Redesigning a minibinder against a Spirochaetales restriction endonuclease

The target was a restriction endonuclease from a Spirochaetales bacterium, possibly a single domain of it.

Target sequence: MNFKADRFVEELYSAYELFLLKNGKADGSDVFLDKLYPLLVPMARARKEYDKQAYAFDVARLFEEKELVLKNGKRFQFGPSRNINKALRILDSTGREHFLATIRFF

Starting binder sequence: MSEREKISLMIDLALDIYELLKRLGLPGDKIHRFSRKVYSEILRIVKGGDLDFVSFLRAVYEVYREEFGFSSEEVERELFRLFMRYARRSQ

Predicted starting complex, target first:
Amino acid sequence: MNFKADRFVEELYSAYELFLLKNGKADGSDVFLDKLYPLLVPMARARKEYDKQAYAFDVARLFEEKELVLKNGKRFQFGPSRNINKALRILDSTGREHFLATIRFF
Amino acid sequence: MSEREKISLMIDLALDIYELLKRLGLPGDKIHRFSRKVYSEILRIVKGGDLDFVSFLRAVYEVYREEFGFSSEEVERELFRLFMRYARRSQ
Repeated sequence: MNFKADRFVEELYSAYELFLLKNGKADGSDVFLDKLYPLLVPMARARKEYDKQAYAFDVARLFEEKELVLKNGKRFQFGPSRNINKALRILDSTGREHFLATIRFF
Repeated sequence: MSEREKISLMIDLALDIYELLKRLGLPGDKIHRFSRKVYSEILRIVKGGDLDFVSFLRAVYEVYREEFGFSSEEVERELFRLFMRYARRSQ
């Protein structure tokens, strides 16, 4: 797999922008990761069907690259969930679980 | 129709075209390139502040021709049927 976090984060940001525009949300708002997935699917550079497992894997890889800066200079921040049923479960490089609910770009 | 409603229609159309082209069996890599270009067009139009739905439909068709050029009459017919449905909703 030739995952490139910088490419993925730009695509995720496009989905984020579309979500904010469609829903009238303010710039910099926290958006649930599960709401971005359907908007991301048409843009996917997947070799096969881009399912939620593939999405969770890509988010986990992005989580390891917290210092990435988008081409437009924005950064991103994941938000944890108080309700783990609405969170995306990921594993970090050490095998620890994280439950990520939201993302915002700022 | 408000700006947000127009933007919502543009995004919904993009999603419906994605599903249509998949259902009709067009090459997946071309479908994904098409969808990325349509998303870029939506963002460009919104940032430019000149939301004209008919101009958006023309831009989408130009992207379709660029990616799929030589395609069947069935695909073109289904695509235009979808365009007309959205054009009516935008009035």

All structures and binding changes here came from a prediction model's assessment of each interface, and none was measured.

The first variant, Y18→Q with Y39→V, was predicted to impair binding severely. In the starting design, the initial baseline, the binder's Y18 had rested against target V41 and P42, while Y39 lay against target L18, L39 and M43 and hydrogen-bonded to the L39 backbone. Without these tyrosines, the model found no convincing placement for the binder. This greasy patch probably needed at least one of the broad rings.

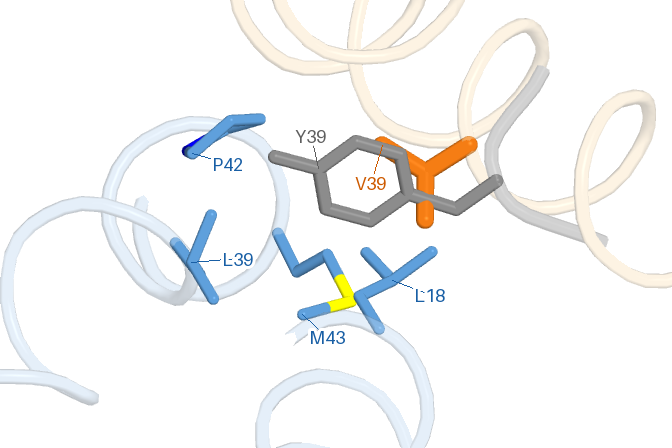
Y39→V near target L18, L39, P42 and M43, with the old side chain gray, the new one orange and target residues blue. Only one of the repeated predictions is pictured each time, with dashes for its possible hydrogen bonds; the text counts only contacts that most of the models share.

With L43→D and V46→A, both in the binder's second helix, the modelled interface deteriorated. L43 had leaned on target E17 and L18, and aspartate instead put a negative charge beside E17. Alanine at 46 still reached target L21, so repulsion and lost packing at 43 seemed the likelier cause.

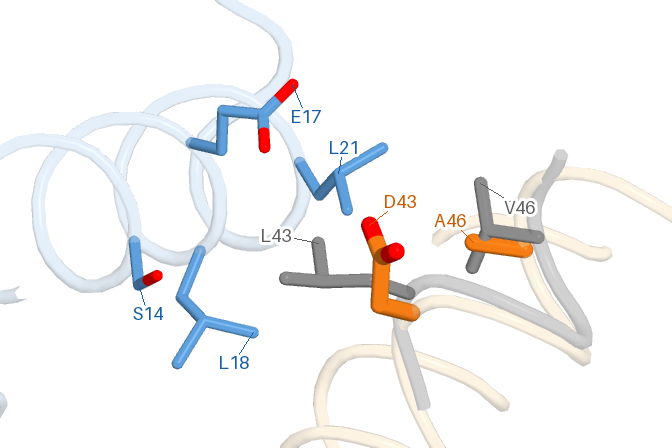
L43→D and V46→A beside target S14, E17, L18 and L21.

Pairing S8→A with I42→V left predicted binding about the same. The smaller side chains kept their partners, A8 touching target K22 and V42 touching target L18. The salt bridge from binder K47 to target E17 disappeared at no evident cost. Neither change was retained.

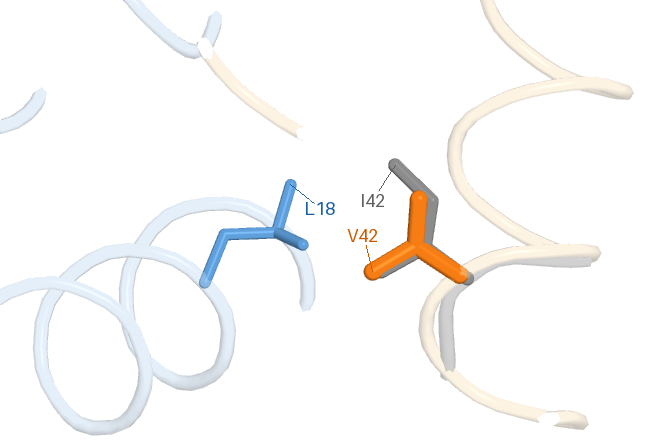
I42→V next to target L18.

K47→R and R89→L also scored level with the baseline and were set aside. Arginine preserved the positive charge and the salt bridge to target E17. Position 89, in the binder's fourth helix, had no lasting contact with the target as either residue.

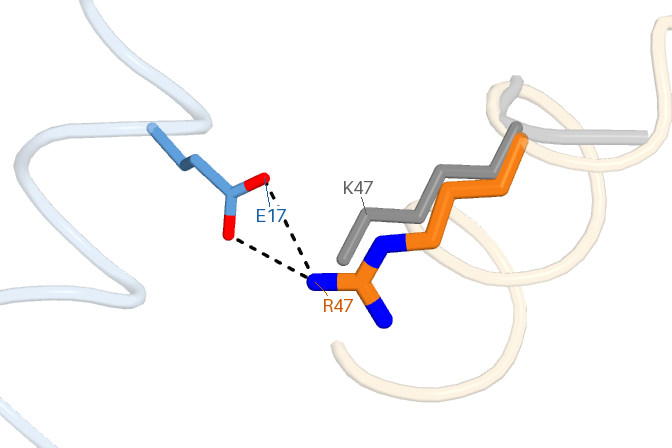
K47→R opposite target E17.

The variant combining I11→R and Y18→I underperformed badly in silico. I11, in the binder's first helix, had nestled against target L18 and K22, and Y18 had covered target V41 and P42. No reliable pose emerged afterward. Arginine may have brought an unwelcome charge near the target's lysine, though the loss of the ring at 18 could also have been responsible.

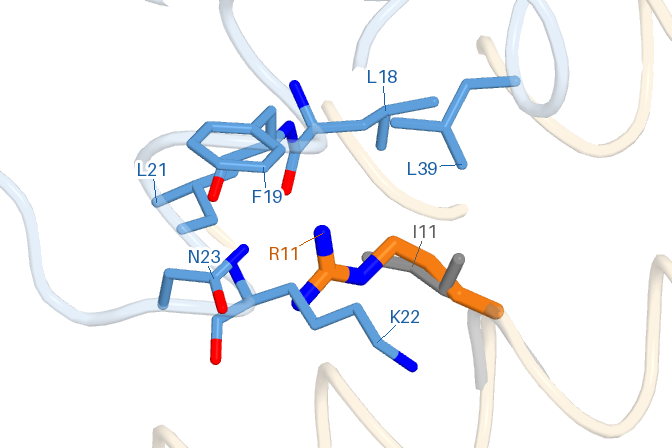
I11→R, laid onto the earlier design's pose, among target L18, F19, L21, K22, N23 and L39.

R36→L together with V46→F was predicted to bind much more weakly. The binder's R36 had touched target M43 and R45 and hydrogen-bonded to the M43 backbone, despite sharing R45's charge. Leucine removed that repulsion but kept only the packing on M43, while F46 still met target L21. The missing hydrogen bond or the added bulk at 46 might have explained the drop.

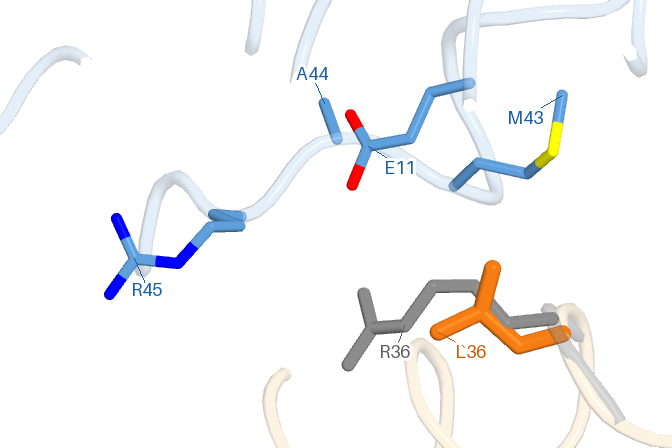
R36→L near target E11, M43, A44 and R45.

S35→W with Y39→A was far inferior by the score. Tryptophan extended the binder's reach at 35 from target P42 to L18 and M43 as well. Alanine at 39, however, only grazed those last two residues and lost both the packing and the hydrogen bond with target L39. A large ring one turn away apparently could not stand in for the tyrosine.

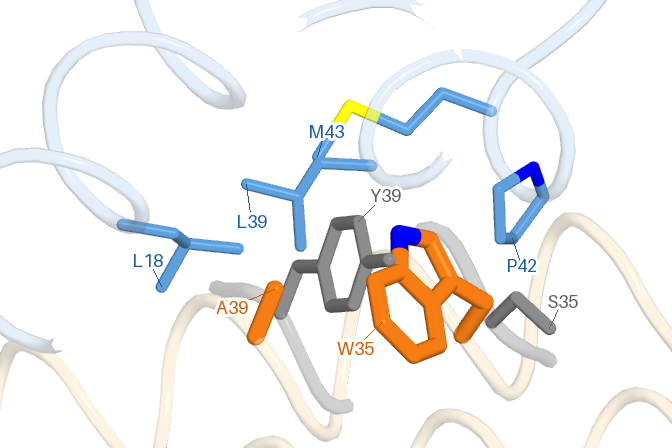
Y39→A and S35→W facing target L18, L39, P42 and M43.

The modelled interface deteriorated sharply with I11→V and H32→W. Valine kept contact with target K22 but fell short of target L18. The binder's H32 had packed and hydrogen-bonded at target P42 and A44, whereas tryptophan spread along target M43 through A46, with backbone hydrogen bonds of its own. Binder R36 traded its bond to the M43 backbone for a salt bridge with target E11. The new contacts evidently did not offset whatever was lost or crowded.

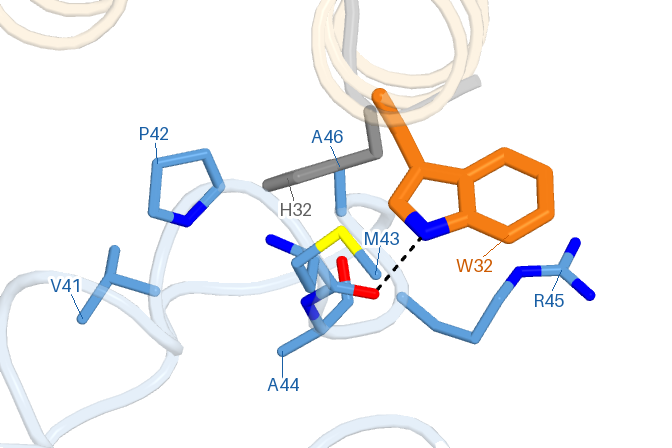
H32→W along target residues V41 through A46.

Next, I7→F and H32→S were predicted to improve binding. Phenylalanine offered a broader nonpolar face to target L21, which I7 had already touched. Serine gave up histidine's backbone hydrogen bonds and only brushed target P42, M43 and A44, while binder L15 gained contact with target L39. A smaller residue at 32 may have let the helices settle better, but its effect could not be separated from that of F7. Both changes entered the baseline.

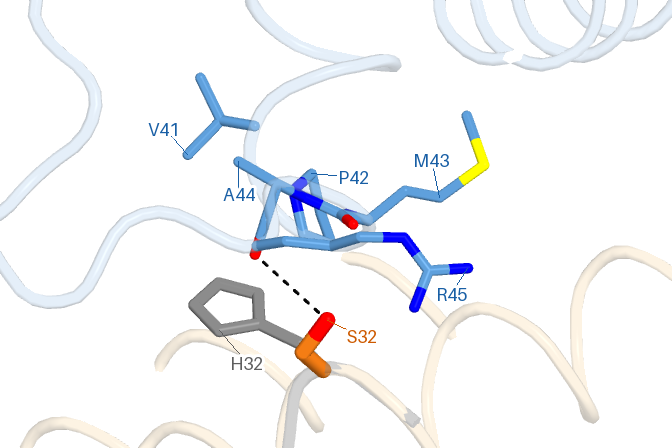
H32→S beside target residues V41 through R45.

Against this new baseline, I11→S and R36→Q were predicted to weaken binding greatly. The model could no longer dock the binder with confidence. Serine offered little to replace I11's packing on target L18 and K22, and glutamine was a shorter, uncharged substitute for the arginine that had bonded to target M43. Either change could have contributed.

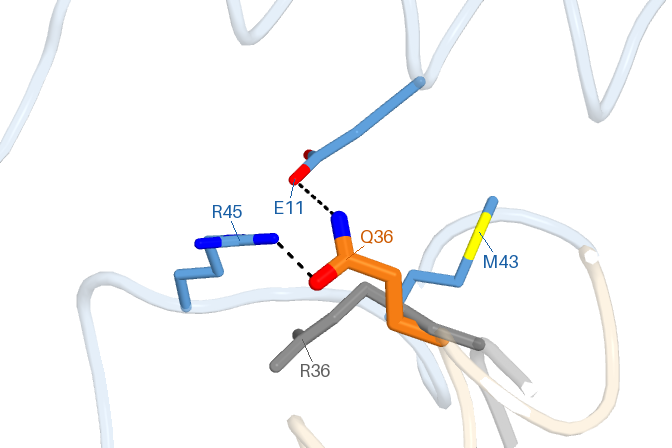
R36→Q near target E11, M43 and R45.

I31→L with S32→G made no appreciable difference in silico, so the baseline stood. Both residues at 31 only skimmed target P42, and glycine at 32 stayed about as remote from the target as serine had been. Binder R36 picked up a salt bridge to target E11 without visible benefit. The serine side chain therefore seemed dispensable.

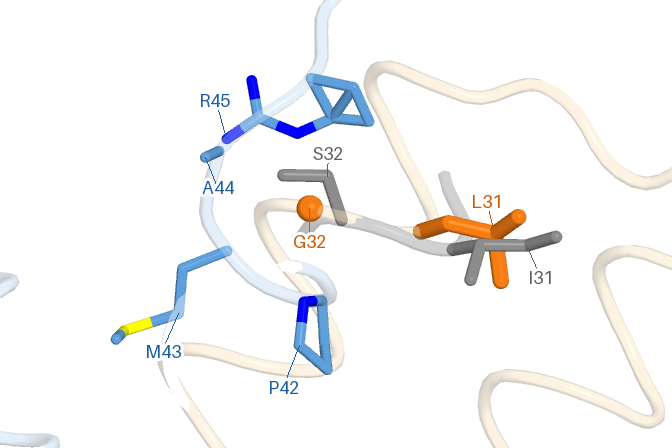
S32→G and I31→L near target P42, M43, A44 and R45.

The binder carrying S8→T and D12→G underperformed in silico. Both original residues had held target K22, S8 through a hydrogen bond and D12 through a salt bridge. Threonine merely touched the lysine, and glycine made no stable contact. Losing the charge pair was a plausible cause, and glycine also tends to destabilize helices.

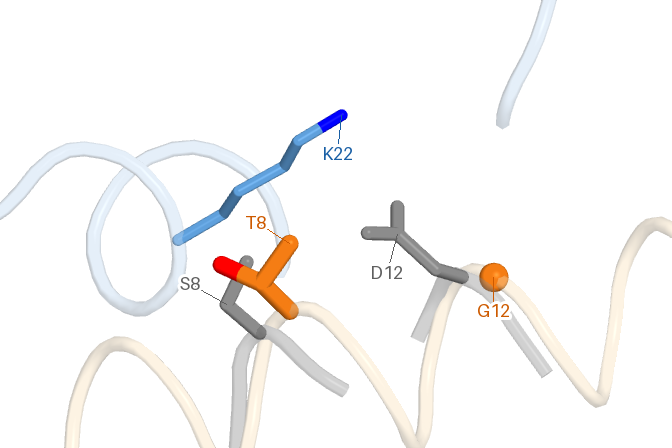
S8→T and D12→G around target K22.

R36→F plus I42→V was predicted to impair binding heavily. Phenylalanine lay against target E11 and M43 but could not replace arginine's hydrogen bond, and binder S8 lost its bond to target K22. V42 still met target L18 and had been tolerated earlier, so suspicion fell mainly on the nonpolar ring beside a charged glutamate.

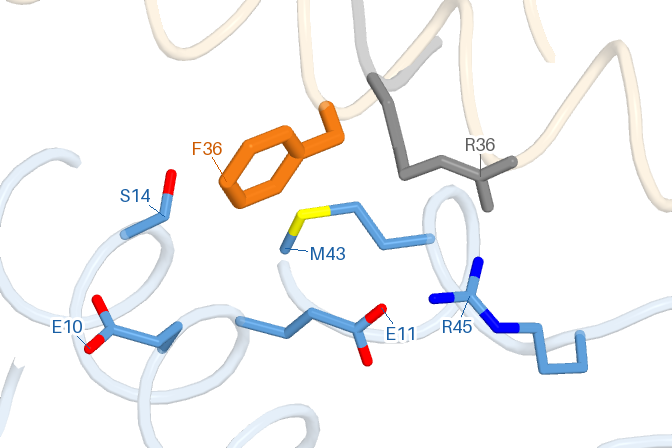
R36→F amid target E10, E11, S14, M43 and R45.

The variant with I11→L and Y39→H scored far below the baseline. It yielded no trustworthy pose in which to examine new contacts. Histidine was smaller and more polar than the tyrosine that had spanned target L18, L39 and M43, and leucine altered the shape presented to target L18 and K22. Even these modest substitutions seemed too much in combination.

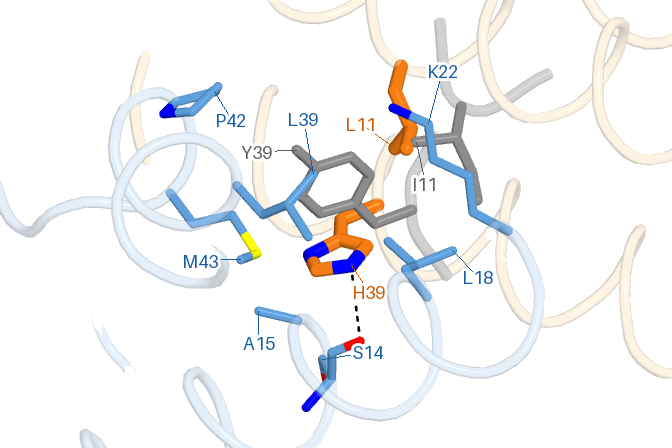
Y39→H and I11→L with target S14, A15, L18, K22, L39, P42 and M43.

With R36→H and V46→A, the design was predicted to bind more tightly. Histidine stayed against target M43, exchanged arginine's backbone bond for a hydrogen bond to target E11, and removed the like-charge encounter with target R45. It could both pack and donate a hydrogen bond, which leucine and phenylalanine could not, though glutamine's earlier showing suggested that polarity alone might not suffice. A46 kept its contact with target L21. The two changes were not tested singly, and both joined the baseline.

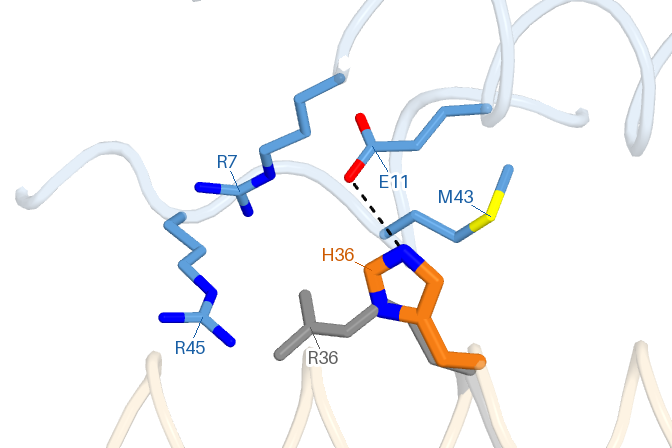
R36→H near target R7, E11, M43 and R45.

Changing the binder's S8→A and K22→R left the modelled interface about as good as before. Arginine maintained the salt bridge to target E49, while alanine replaced the hydrogen bond to target K22 with simple packing. That bond thus appeared optional, pointing back to D12→G as the costlier half of its earlier pairing. The baseline was kept.

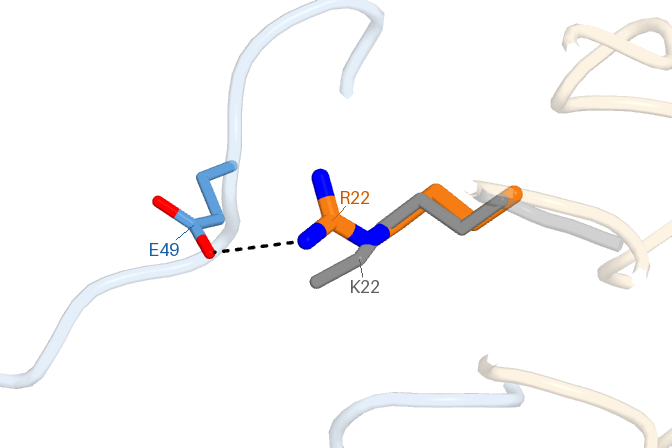
The binder's K22→R opposite target E49.

R4→F with A46→D was inferior by the score. The binder's R4 had lain along target K22, N23 and G24, hydrogen-bonding to the K22 backbone, whereas phenylalanine made only glancing contacts. Aspartate at 46 still touched target L21 but pressed a charge against a hydrocarbon side chain. Either mismatch could have accounted for the decline.

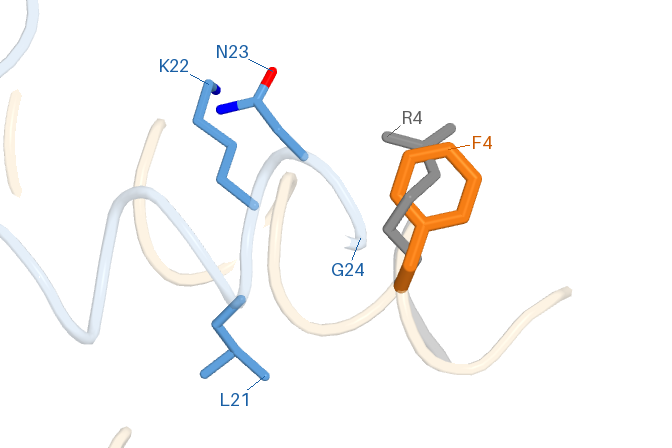
R4→F beside target L21, K22, N23 and G24.

The best design overall carried I7→F, H32→S, R36→H and V46→A. It outperformed the start by a wide margin in silico, and its interface was modelled with confidence.

Final binder sequence: MSEREKFSLMIDLALDIYELLKRLGLPGDKISRFSHKVYSEILRIAKGGDLDFVSFLRAVYEVYREEFGFSSEEVERELFRLFMRYARRSQ

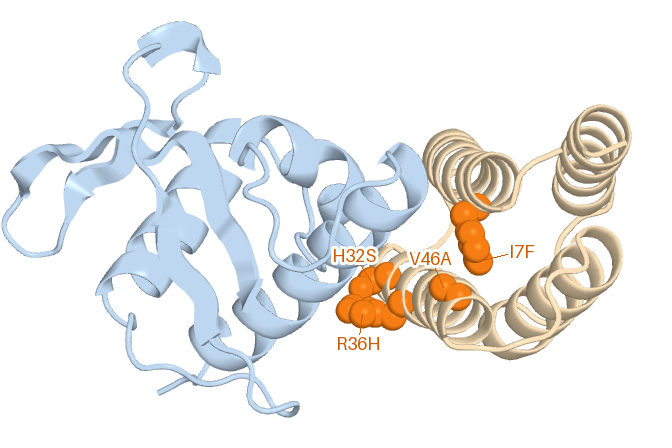
The final complex, with the target pale blue, the binder pale orange and side chains that differ from the start as orange spheres.

The predictions favored a binder whose first two helices covered the target's nonpolar surface at L18, L21, L39, V41, P42 and M43. Binder I11, Y18 and Y39 appeared to carry this interface: every variant altering one of them fared far worse, although each included a second change. Binder L15, I42 and L43 added hydrophobic packing, and target L21 was well served by an aromatic residue at 7 and a small nonpolar one at 46.

Around that core, the predictions favored small side chains at 32 and 35, histidine at 36 to reach target E11, arginine at 4 for the target's backbone, and an acid at 12 for target K22. Lysine and arginine served equally at binder positions 22 and 47, facing target E49 and E17. They argued against shrinking the tyrosines, replacing I11, placing aspartate at 43 or 46, and putting a purely nonpolar residue at 36.